User: The target is the protein component of ribonuclease P from Oscillospiraceae: MSDALTLKEKREFSRAYKRGRSFVSPLLVTYVIKNNSNNLRYGITTGKKIGKAVQRNRARRVIRAAFYMLEGNLKQGYDIVFVARGKTPYVKSTEVLSCMQSHLKTAGLIIED
The starting binder is a nanobody: ELQLVESGGGLVQAGGSLTVSCAASGFTISGRNMGWSRQAPGKERELVAAIFGRVPPQYADTVKGRFTISRDNAKNTLYLQMNSLKPEDTAMYYCAKYLTAGVDSVQYWGQGTQVTVSG

Backbone model:
């Protein structure tokens, strides 16, 4: 079983922003870049424009819940950064899941069984 | 090719227990979205239990506390442990593999295994 690892370093986020592919929807921005490992890694960012700590924490929670529903169907060897948008704290994780899957499918990360 | 093969169904007395199994081939069940649904005669198929990634297992209200879904990744097999069985649990039980998103979208169904609860 290969649970995804969490990105920890600012340089890992910066690499995704600068060199990764980006996918934008009203509820979510997704950056994807290959890494040189056998691991899937992810991070979540929220900006001050999202709202106060409560809104930022909820945005993080709904994105994480959506990712946890998809992670077992994702290819290894990538770093993913999810960025919350203004509407993210006010929707259900299933709405985030829909756009997240679209982004990752277009990025080629979905395993097609 | 993908296959889901259920087994372990049968006749059991009310209050009894039964485990049904779903052997998967053609893909790895680890991390995939899987579940059990059932269909009684004259009724619509209904979700019984599901495992979606790392999200805690979900259960129909009618089976909570009595049924447990699990998987053995080494055997590539999904299980449903059914305890305290009631006549209303009588149904054909189907293993399902879901698409990557959308709990409403089953990609593959097994052929089913009959569970009959008497008394």
């Amino acid at each position: 079983m290969s649970d995804a690892l969490t990105l920890k370093e600012k340089r890992e986020f910066s690499r995704a922003y600068k060199r990764g592919r980006s996918f934008v929807s009203p509820l979510l921005v997704t950056y994807v870049i290959k890494n040189n490992s056998n691991n899937l890694r992810y991070g979540i960012t929220t900006g001050k424009k999202i709202g106060k700590a409560v809104q930022r924490n909820r945005a993080r929670r709904v994105i994480r819940a959506a990712f946890y529903m998809l992670e077992g169907n994702l290819k290894q060897g990538y770093d993913i950064v999810f960025v919350a948008r203004g509407k993210t704290p006010y929707v259900k994780s299933t709405e985030v899941l829909s756009c997240m899957q679209s982004h990752l499918k277009t990025a080629g990360l979905i395993i097609e069984d | 090719e993908l296959q889901l093969v259920e087994s372990g169904g049968g006749l059991v007395q009310a209050g009894g227990s039964l485990t049904v199994s779903c052997a998967a081939s053609g893909f790895t069940i680890s991390g995939r979205n899987m579940g059990w649904s059932r269909q009684a005669p004259g009724k619509e198929r209904e979700l019984v239990a599901a495992i979606f990634g790392r999200v805690p297992p979900q259960y129909a209200d009618t089976v909570k506390g009595r049924f447990t879904i699990s998987r053995d990744n080494a055997k590539n097999t999904l299980y449903l442990q059914m305890n305290s069985l009631k006549p209303e649990d009588t149904a054909m039980y189907y293993c399902a593999k879901y698409l990557t998103a959308g709990v409403d979208s089953v990609q593959y169904w097994g052929q089913g295994t009959q569970v009959t609860v008497s008394g």
Where do they meet?

Expert: The site is a helical surface of the target, where Tyr68, Met69, Leu70 and Leu97 form a hydrophobic patch bordered by polar Asn73 and Gln101 and acidic Asp3, Glu71 and Asp113. The binder's Arg54 in CDR2 pairs with Asp3 and Glu71, while its Arg32 in CDR1 and Lys97 in CDR3 pair with Asp113. Numbering is sequential along each chain, without an antibody scheme. All structures and outcomes here are computed, and none has been measured.

User: Is complex formation favoured or disfavoured by Asn33Ala/Gly53His/Val55Tyr?

Expert: Favoured, in the prediction, and this becomes the running best. In CDR2, Val55 touches only target Met69, whereas Tyr55 also covers Ala65 and Tyr68. His53 adds a side chain that meets target Met1 and Glu71 and hydrogen-bonds to Asp3. Ala33 gives up a hydrogen bond to the target's Met69 backbone. The broader CDR2 contact probably outweighs that loss, though no edit is isolated.

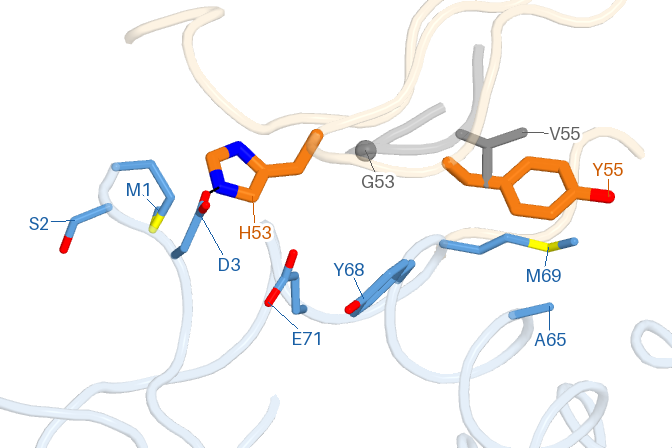
Val55Tyr and Gly53His near target Asp3, Tyr68, Met69 and Glu71, with old side chains gray, new ones orange and target residues blue. Each close-up shows one of several predicted models, with close polar atoms joined by dashes; some don't hold up in repeat predictions, and the text doesn't count them.

User: In the model, does Tyr98Leu/Val103Ile/Ser105Gly tighten or loosen the complex?

Expert: Neither; predicted binding is about the same, so these edits are dropped. Leu98 gains a backbone hydrogen bond to target Asn73, while binder Gly102 loses one to target Gln101, perhaps an even trade. Binder positions 103 and 105 make no lasting contact before or after.

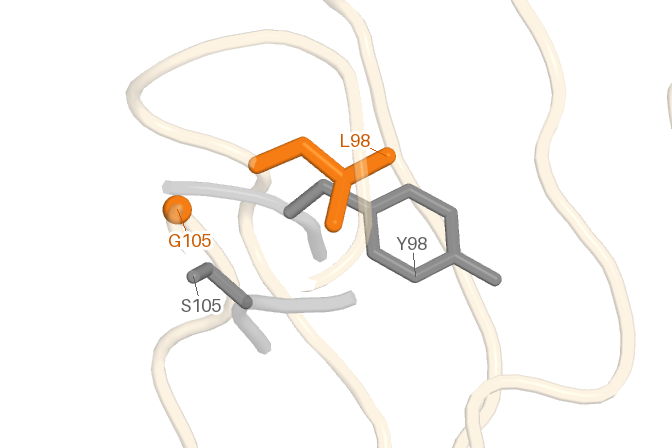
Tyr98Leu and Ser105Gly, with no target residue near enough to draw.

User: Does Phe27Tyr/Ser30Pro/Ala101Trp raise, lower or preserve binding?

Expert: It lowers predicted binding, and the running best stands. Ala101 in CDR3 nestles against target Met69, Leu70 and Leu97, its backbone bonded to Gln101. Tryptophan only grazes target Thr94 and Leu97, suggesting it is too bulky for that spot. Both CDR1 positions remain peripheral.

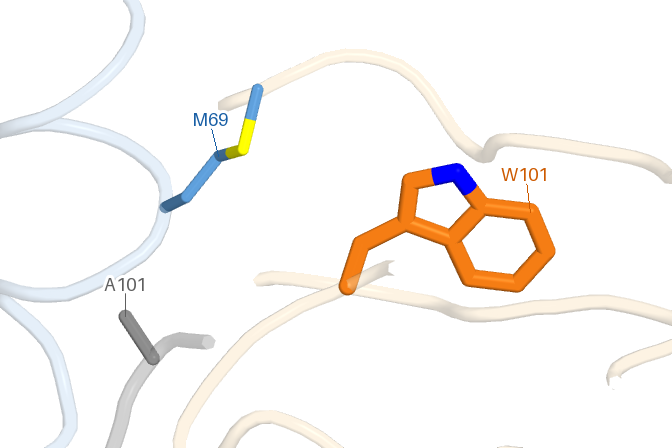
Ala101Trp near target Met69, with the old binder laid onto the new pose.

User: Evaluate Phe52Leu/Arg54Pro/Ala101Leu: better binder, worse or equivalent?

Expert: A far worse binder, by prediction, with no reliable placement from which to read new contacts. In the running best, Phe52 and Ala101 touch target Met69, and Arg54 forms salt bridges with target Asp3 and Glu71. Proline cannot supply that charge, which may contribute.

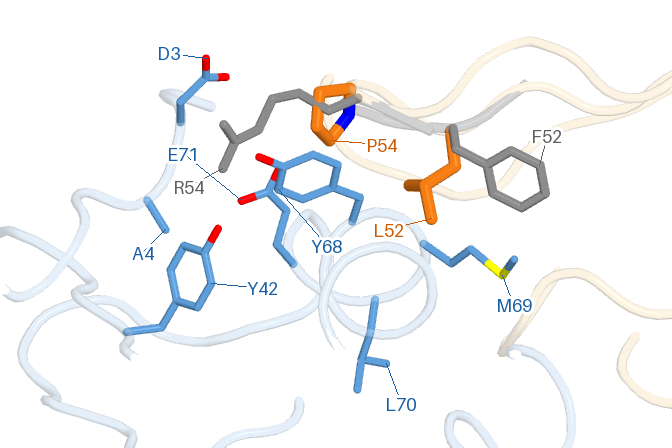
Arg54Pro and Phe52Leu laid onto the earlier pose, near target Asp3, Tyr68, Met69 and Glu71.

User: A colleague thinks Arg32Tyr/Arg54Asn/Thr100Met binds more poorly than the running best. Is that so?

Expert: Yes, it is predicted to bind far more poorly. The model finds no convincing complex. Both arginines that pair with the target's acids become neutral, and methionine lacks the hydroxyl of Thr100, which hydrogen-bonds to target Gln101. Lost polar pairing is a plausible cause.

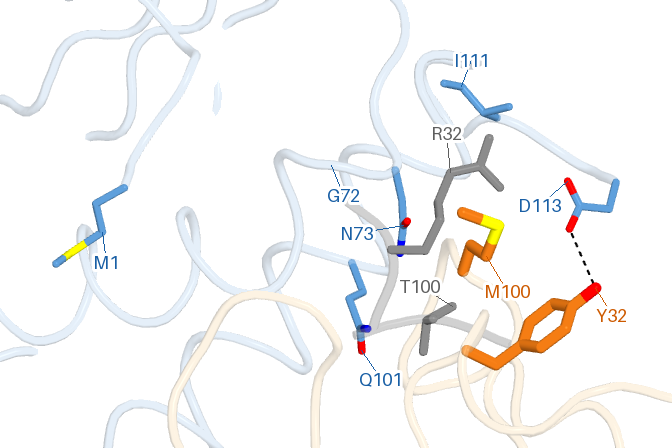
Thr100Met and Arg32Tyr near target Asn73, Gln101 and Asp113.

User: True or false: Gly31Phe/His53Ile/Thr100His changes binding very little.

Expert: False; predicted binding deteriorates sharply, and the binder's position becomes uncertain. Isoleucine's side chain cannot reproduce the hydrogen bond from His53 to target Asp3. Larger residues might also crowd target Met1 and Gly72, beside binder Gly31, or target Gln101, beside binder Thr100.

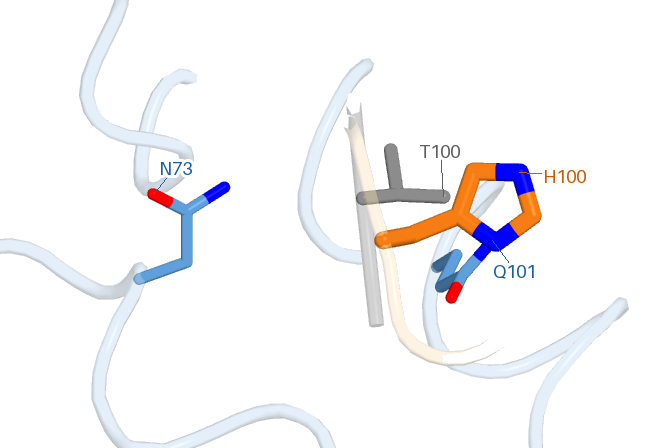
Thr100His laid onto the earlier pose, near target Asn73 and Gln101.

User: Is complex formation favoured or disfavoured by Phe27Met/Tyr98Leu/Asp104Asn?

Expert: Strongly favoured in the model, making this the new running best. Met27 rests against target Asp113, which Phe27 only brushes, and the Leu98 backbone bonds to target Asn73. The binder's unedited Leu99 now reaches target Met69, Leu70 and Leu97, while its Thr100 keeps just a backbone bond to Gln101.

CDR3 seems to settle so that Leu99 covers the hydrophobic patch. Asn104, like the aspartate it replaces, has no stable contact, though removing a negative charge may suit this acidic site. Tyr98Leu brings no gain with its partners in the second step, so the credit belongs to the combination.

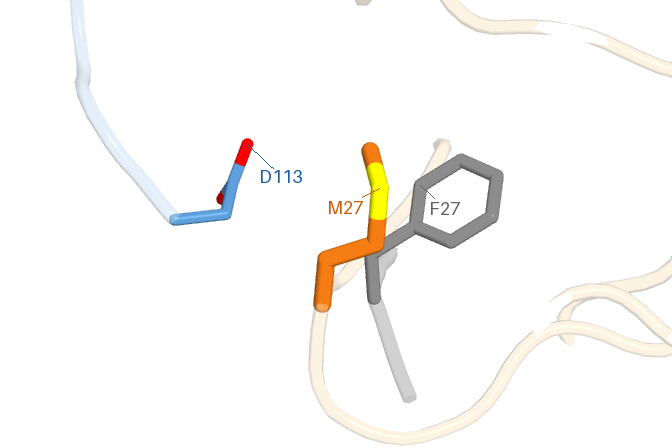
Phe27Met beside target Asp113.

User: Does Arg32Trp/His53Met/Thr100Met tighten or loosen the modelled complex?

Expert: It greatly loosens the modelled complex, leaving no trustworthy arrangement. In the running best, Arg32 bonds to target Asn73, lies against Ile111 and pairs with Asp113, while His53 bonds to target Asp3. Largely nonpolar replacements probably suit the polar partners poorly.

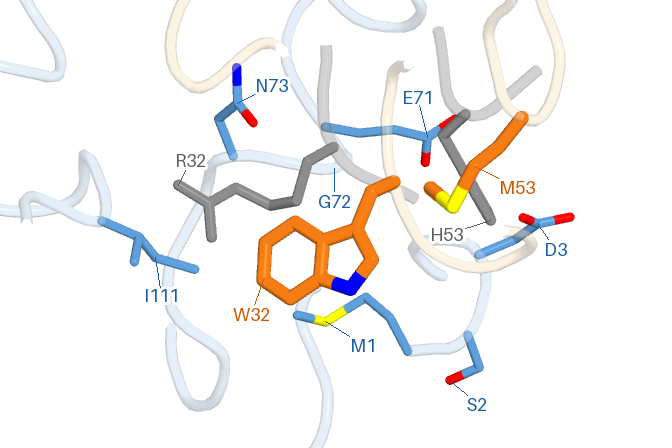
His53Met and Arg32Trp near target Asp3, Glu71, Asn73 and Ile111.

User: Indicate whether His53Tyr/Arg54Glu/Thr100Asp raises, lowers or preserves binding.

Expert: It lowers predicted binding severely. The new contacts cannot be assigned, but in the old arrangement binder Glu54 would face target Asp3 and Glu71, presumably turning attraction into repulsion. Asp100 adds further negative charge to the binder.

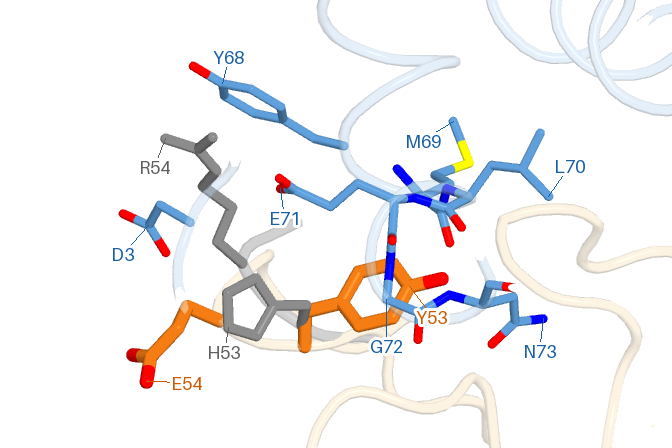
Arg54Glu and His53Tyr laid onto the earlier pose, near target Asp3, Tyr68 and Glu71.

User: Evaluate Met27Phe/Tyr55Gly/Gly102Ser: better, worse or equivalent?

Expert: Much worse, as computed. Each position loses its hold on the target: 27 on Asp113, 55 on Ala65, Tyr68 and Met69, and 102 its backbone bond to Lys105. Binder Thr100 gains packing against target Leu97 and Gln101, apparently too little to compensate.

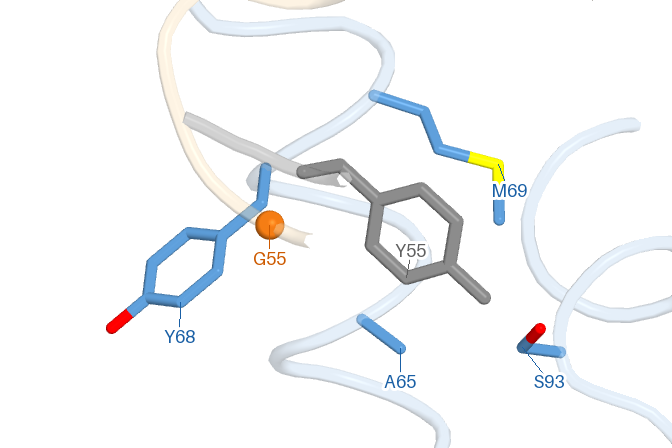
Tyr55Gly near target Ala65, Tyr68 and Met69.

User: Is my colleague right that Ser30Tyr/His53Arg/Arg54Phe binds more poorly than the running best?

Expert: Yes, predicted binding is far weaker. Phe54 spreads over target Ser2, Asp3, Ala4, Tyr68 and Glu71, but lacks arginine's salt bridges and its hydrogen bond to Tyr68. Arg53 pairs with target Glu71 yet loses histidine's bond to Asp3, and Tyr30 finds no lasting partner. Wider packing seems a poor substitute for that polar network.

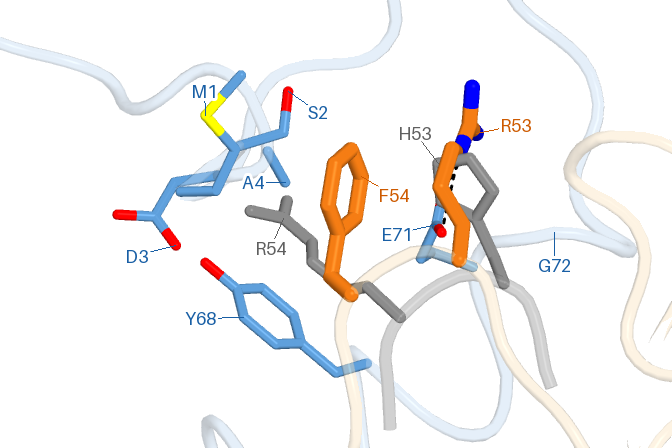
Arg54Phe and His53Arg near target Ser2, Asp3, Ala4, Tyr68 and Glu71.

User: True or false: Met27Pro/Tyr55Met/Leu99Phe changes binding very little.

Expert: False; computed binding deteriorates greatly. Pro27 and Met55 keep their predecessors' partners, while Phe99 trades packing against target Met69 for Asn73. The neighbouring binder backbone loses hydrogen bonds to target Gln101 and Lys105, and Arg54 loses its bond to target Tyr68. The ring may displace CDR3, though the contacts do not fully explain so large a drop.

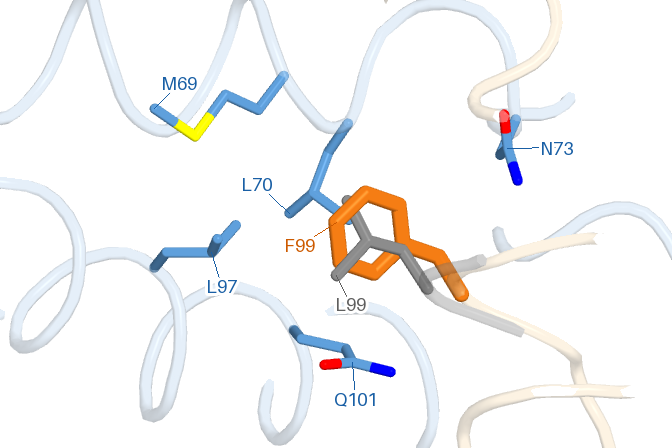
Leu99Phe among target Met69, Leu70, Asn73, Leu97 and Gln101.

User: Is complex formation favoured or disfavoured by Arg32Lys/Arg54Val/Leu99Val?

Expert: Heavily disfavoured in the prediction, which yields no dependable structure. Lys32 keeps its charge, but Val54 cannot pair with the target's acids, and Val99 may be too short to span the patch that leucine covers.

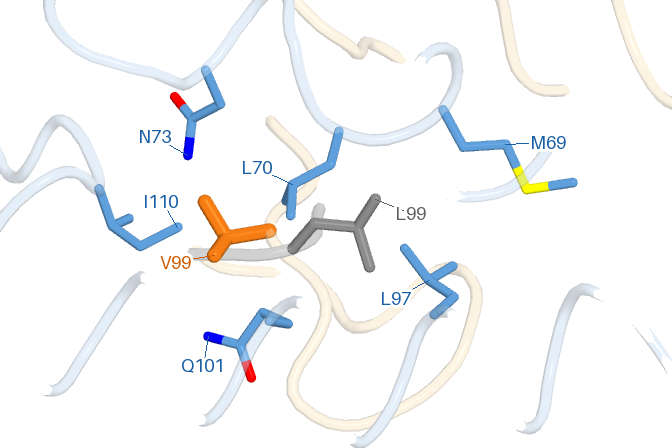
Leu99Val near target Met69, Leu70, Leu97 and Gln101.

User: In the model, does Arg32Lys/Tyr55Gly/Thr100Val tighten or loosen the complex?

Expert: It loosens the modelled complex drastically, and no clear binding mode emerges. Glycine removes the ring lying on the target helix, and lysine may not bridge target Asn73 and Asp113 as arginine's broad tip can. Thr100 bonds through its backbone, so valine's share is unclear.

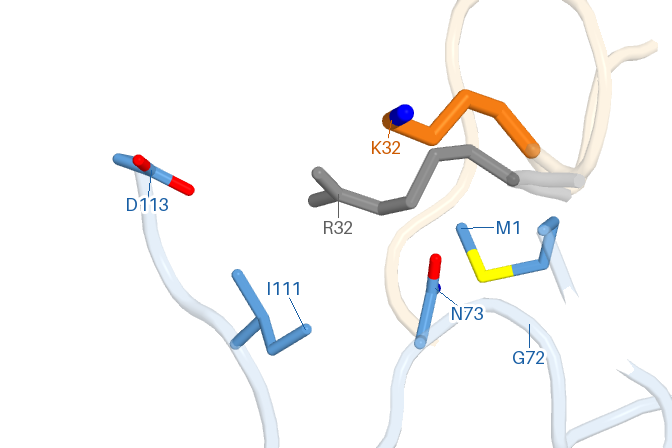
Arg32Lys near target Asn73, Ile111 and Asp113.

User: Does Ala33Asn/Phe52Tyr/Tyr55Gly raise, lower or preserve binding?

Expert: It lowers expected binding steeply, and the model cannot place the binder with confidence. In the running best, the Ala33 backbone bonds to target Asn73, while Phe52 and Tyr55 both touch target Met69. Removing one ring and adding a hydroxyl to the other may spoil that hydrophobic cover.

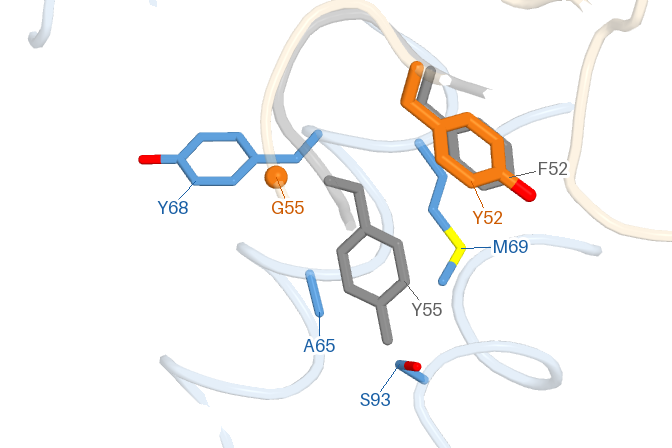
Tyr55Gly and Phe52Tyr near target Ala65, Tyr68 and Met69.

User: Evaluate His53Asn/Tyr55Gln/Val103Lys: better, worse or equivalent?

Expert: Far worse, by prediction, although much contact survives. Asn53 hydrogen-bonds to target Asp3 and Glu71 but leaves Met1, Gln55 keeps tyrosine's partners, and Lys103 has no stable contact. Elsewhere, binder Met27, Leu99 and Ala101 lose contacts with target Asp113, Met69 and Lys105, respectively. Polar glutamine may cover the helix less well than a ring, but the cause is uncertain.

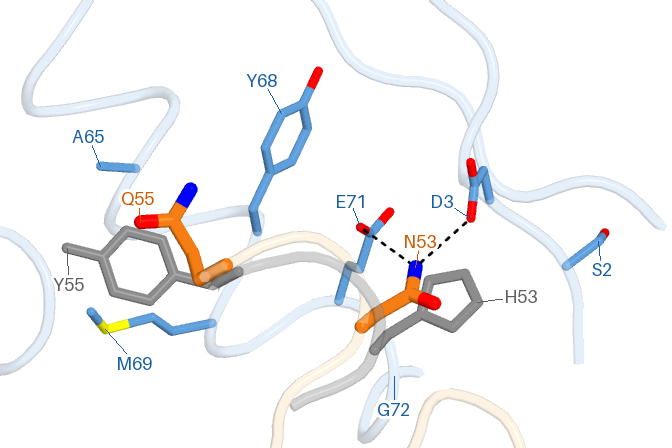
His53Asn and Tyr55Gln near target Asp3, Tyr68, Met69 and Glu71.

User: Which design is best overall, and what does this target want?

Expert: The best carries Phe27Met/Asn33Ala/Gly53His/Val55Tyr/Tyr98Leu/Asp104Asn, from the first and seventh steps, and is predicted to bind far better than the start, with a confidently modelled interface.
Its sequence is: ELQLVESGGGLVQAGGSLTVSCAASGMTISGRAMGWSRQAPGKERELVAAIFHRYPPQYADTVKGRFTISRDNAKNTLYLQMNSLKPEDTAMYYCAKLLTAGVNSVQYWGQGTQVTVSG

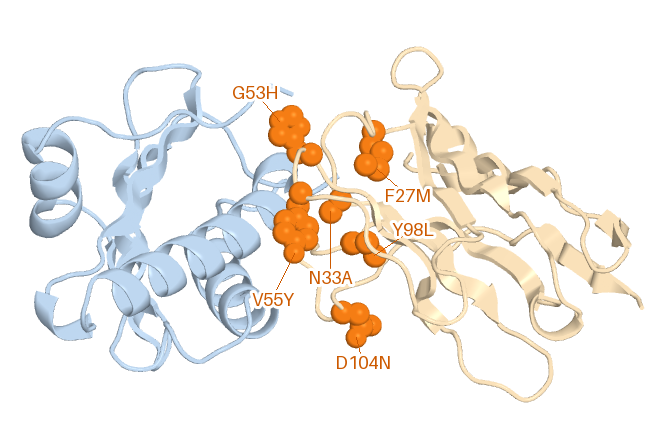
The final complex, with the target pale blue, the binder pale orange and side chains that differ from the start as orange spheres.

Because the edits come in groups, each position's preference is an inference. The predictions favour positive charges facing the target's acids: binder Arg54 at Asp3 and Glu71, and binder Arg32 and Lys97 at Asp113. The binder's His53 supports the first cluster with a hydrogen bond, and its Met27 the second with packing.

On the hydrophobic patch, they favour aromatic binder Phe52 and Tyr55 around target Met69, and binder Leu99 against target Met69, Leu70 and Leu97. The CDR3 backbone from 98 to 102 bonds to target Asn73, Gln101 and Lys105, which seems to suit compact residues at binder positions 100 to 102.

They disfavour combinations that replace the binder's Arg32, His53 or Arg54, remove the ring at 55, resize Leu99, or put bulky side chains at 100 or 101.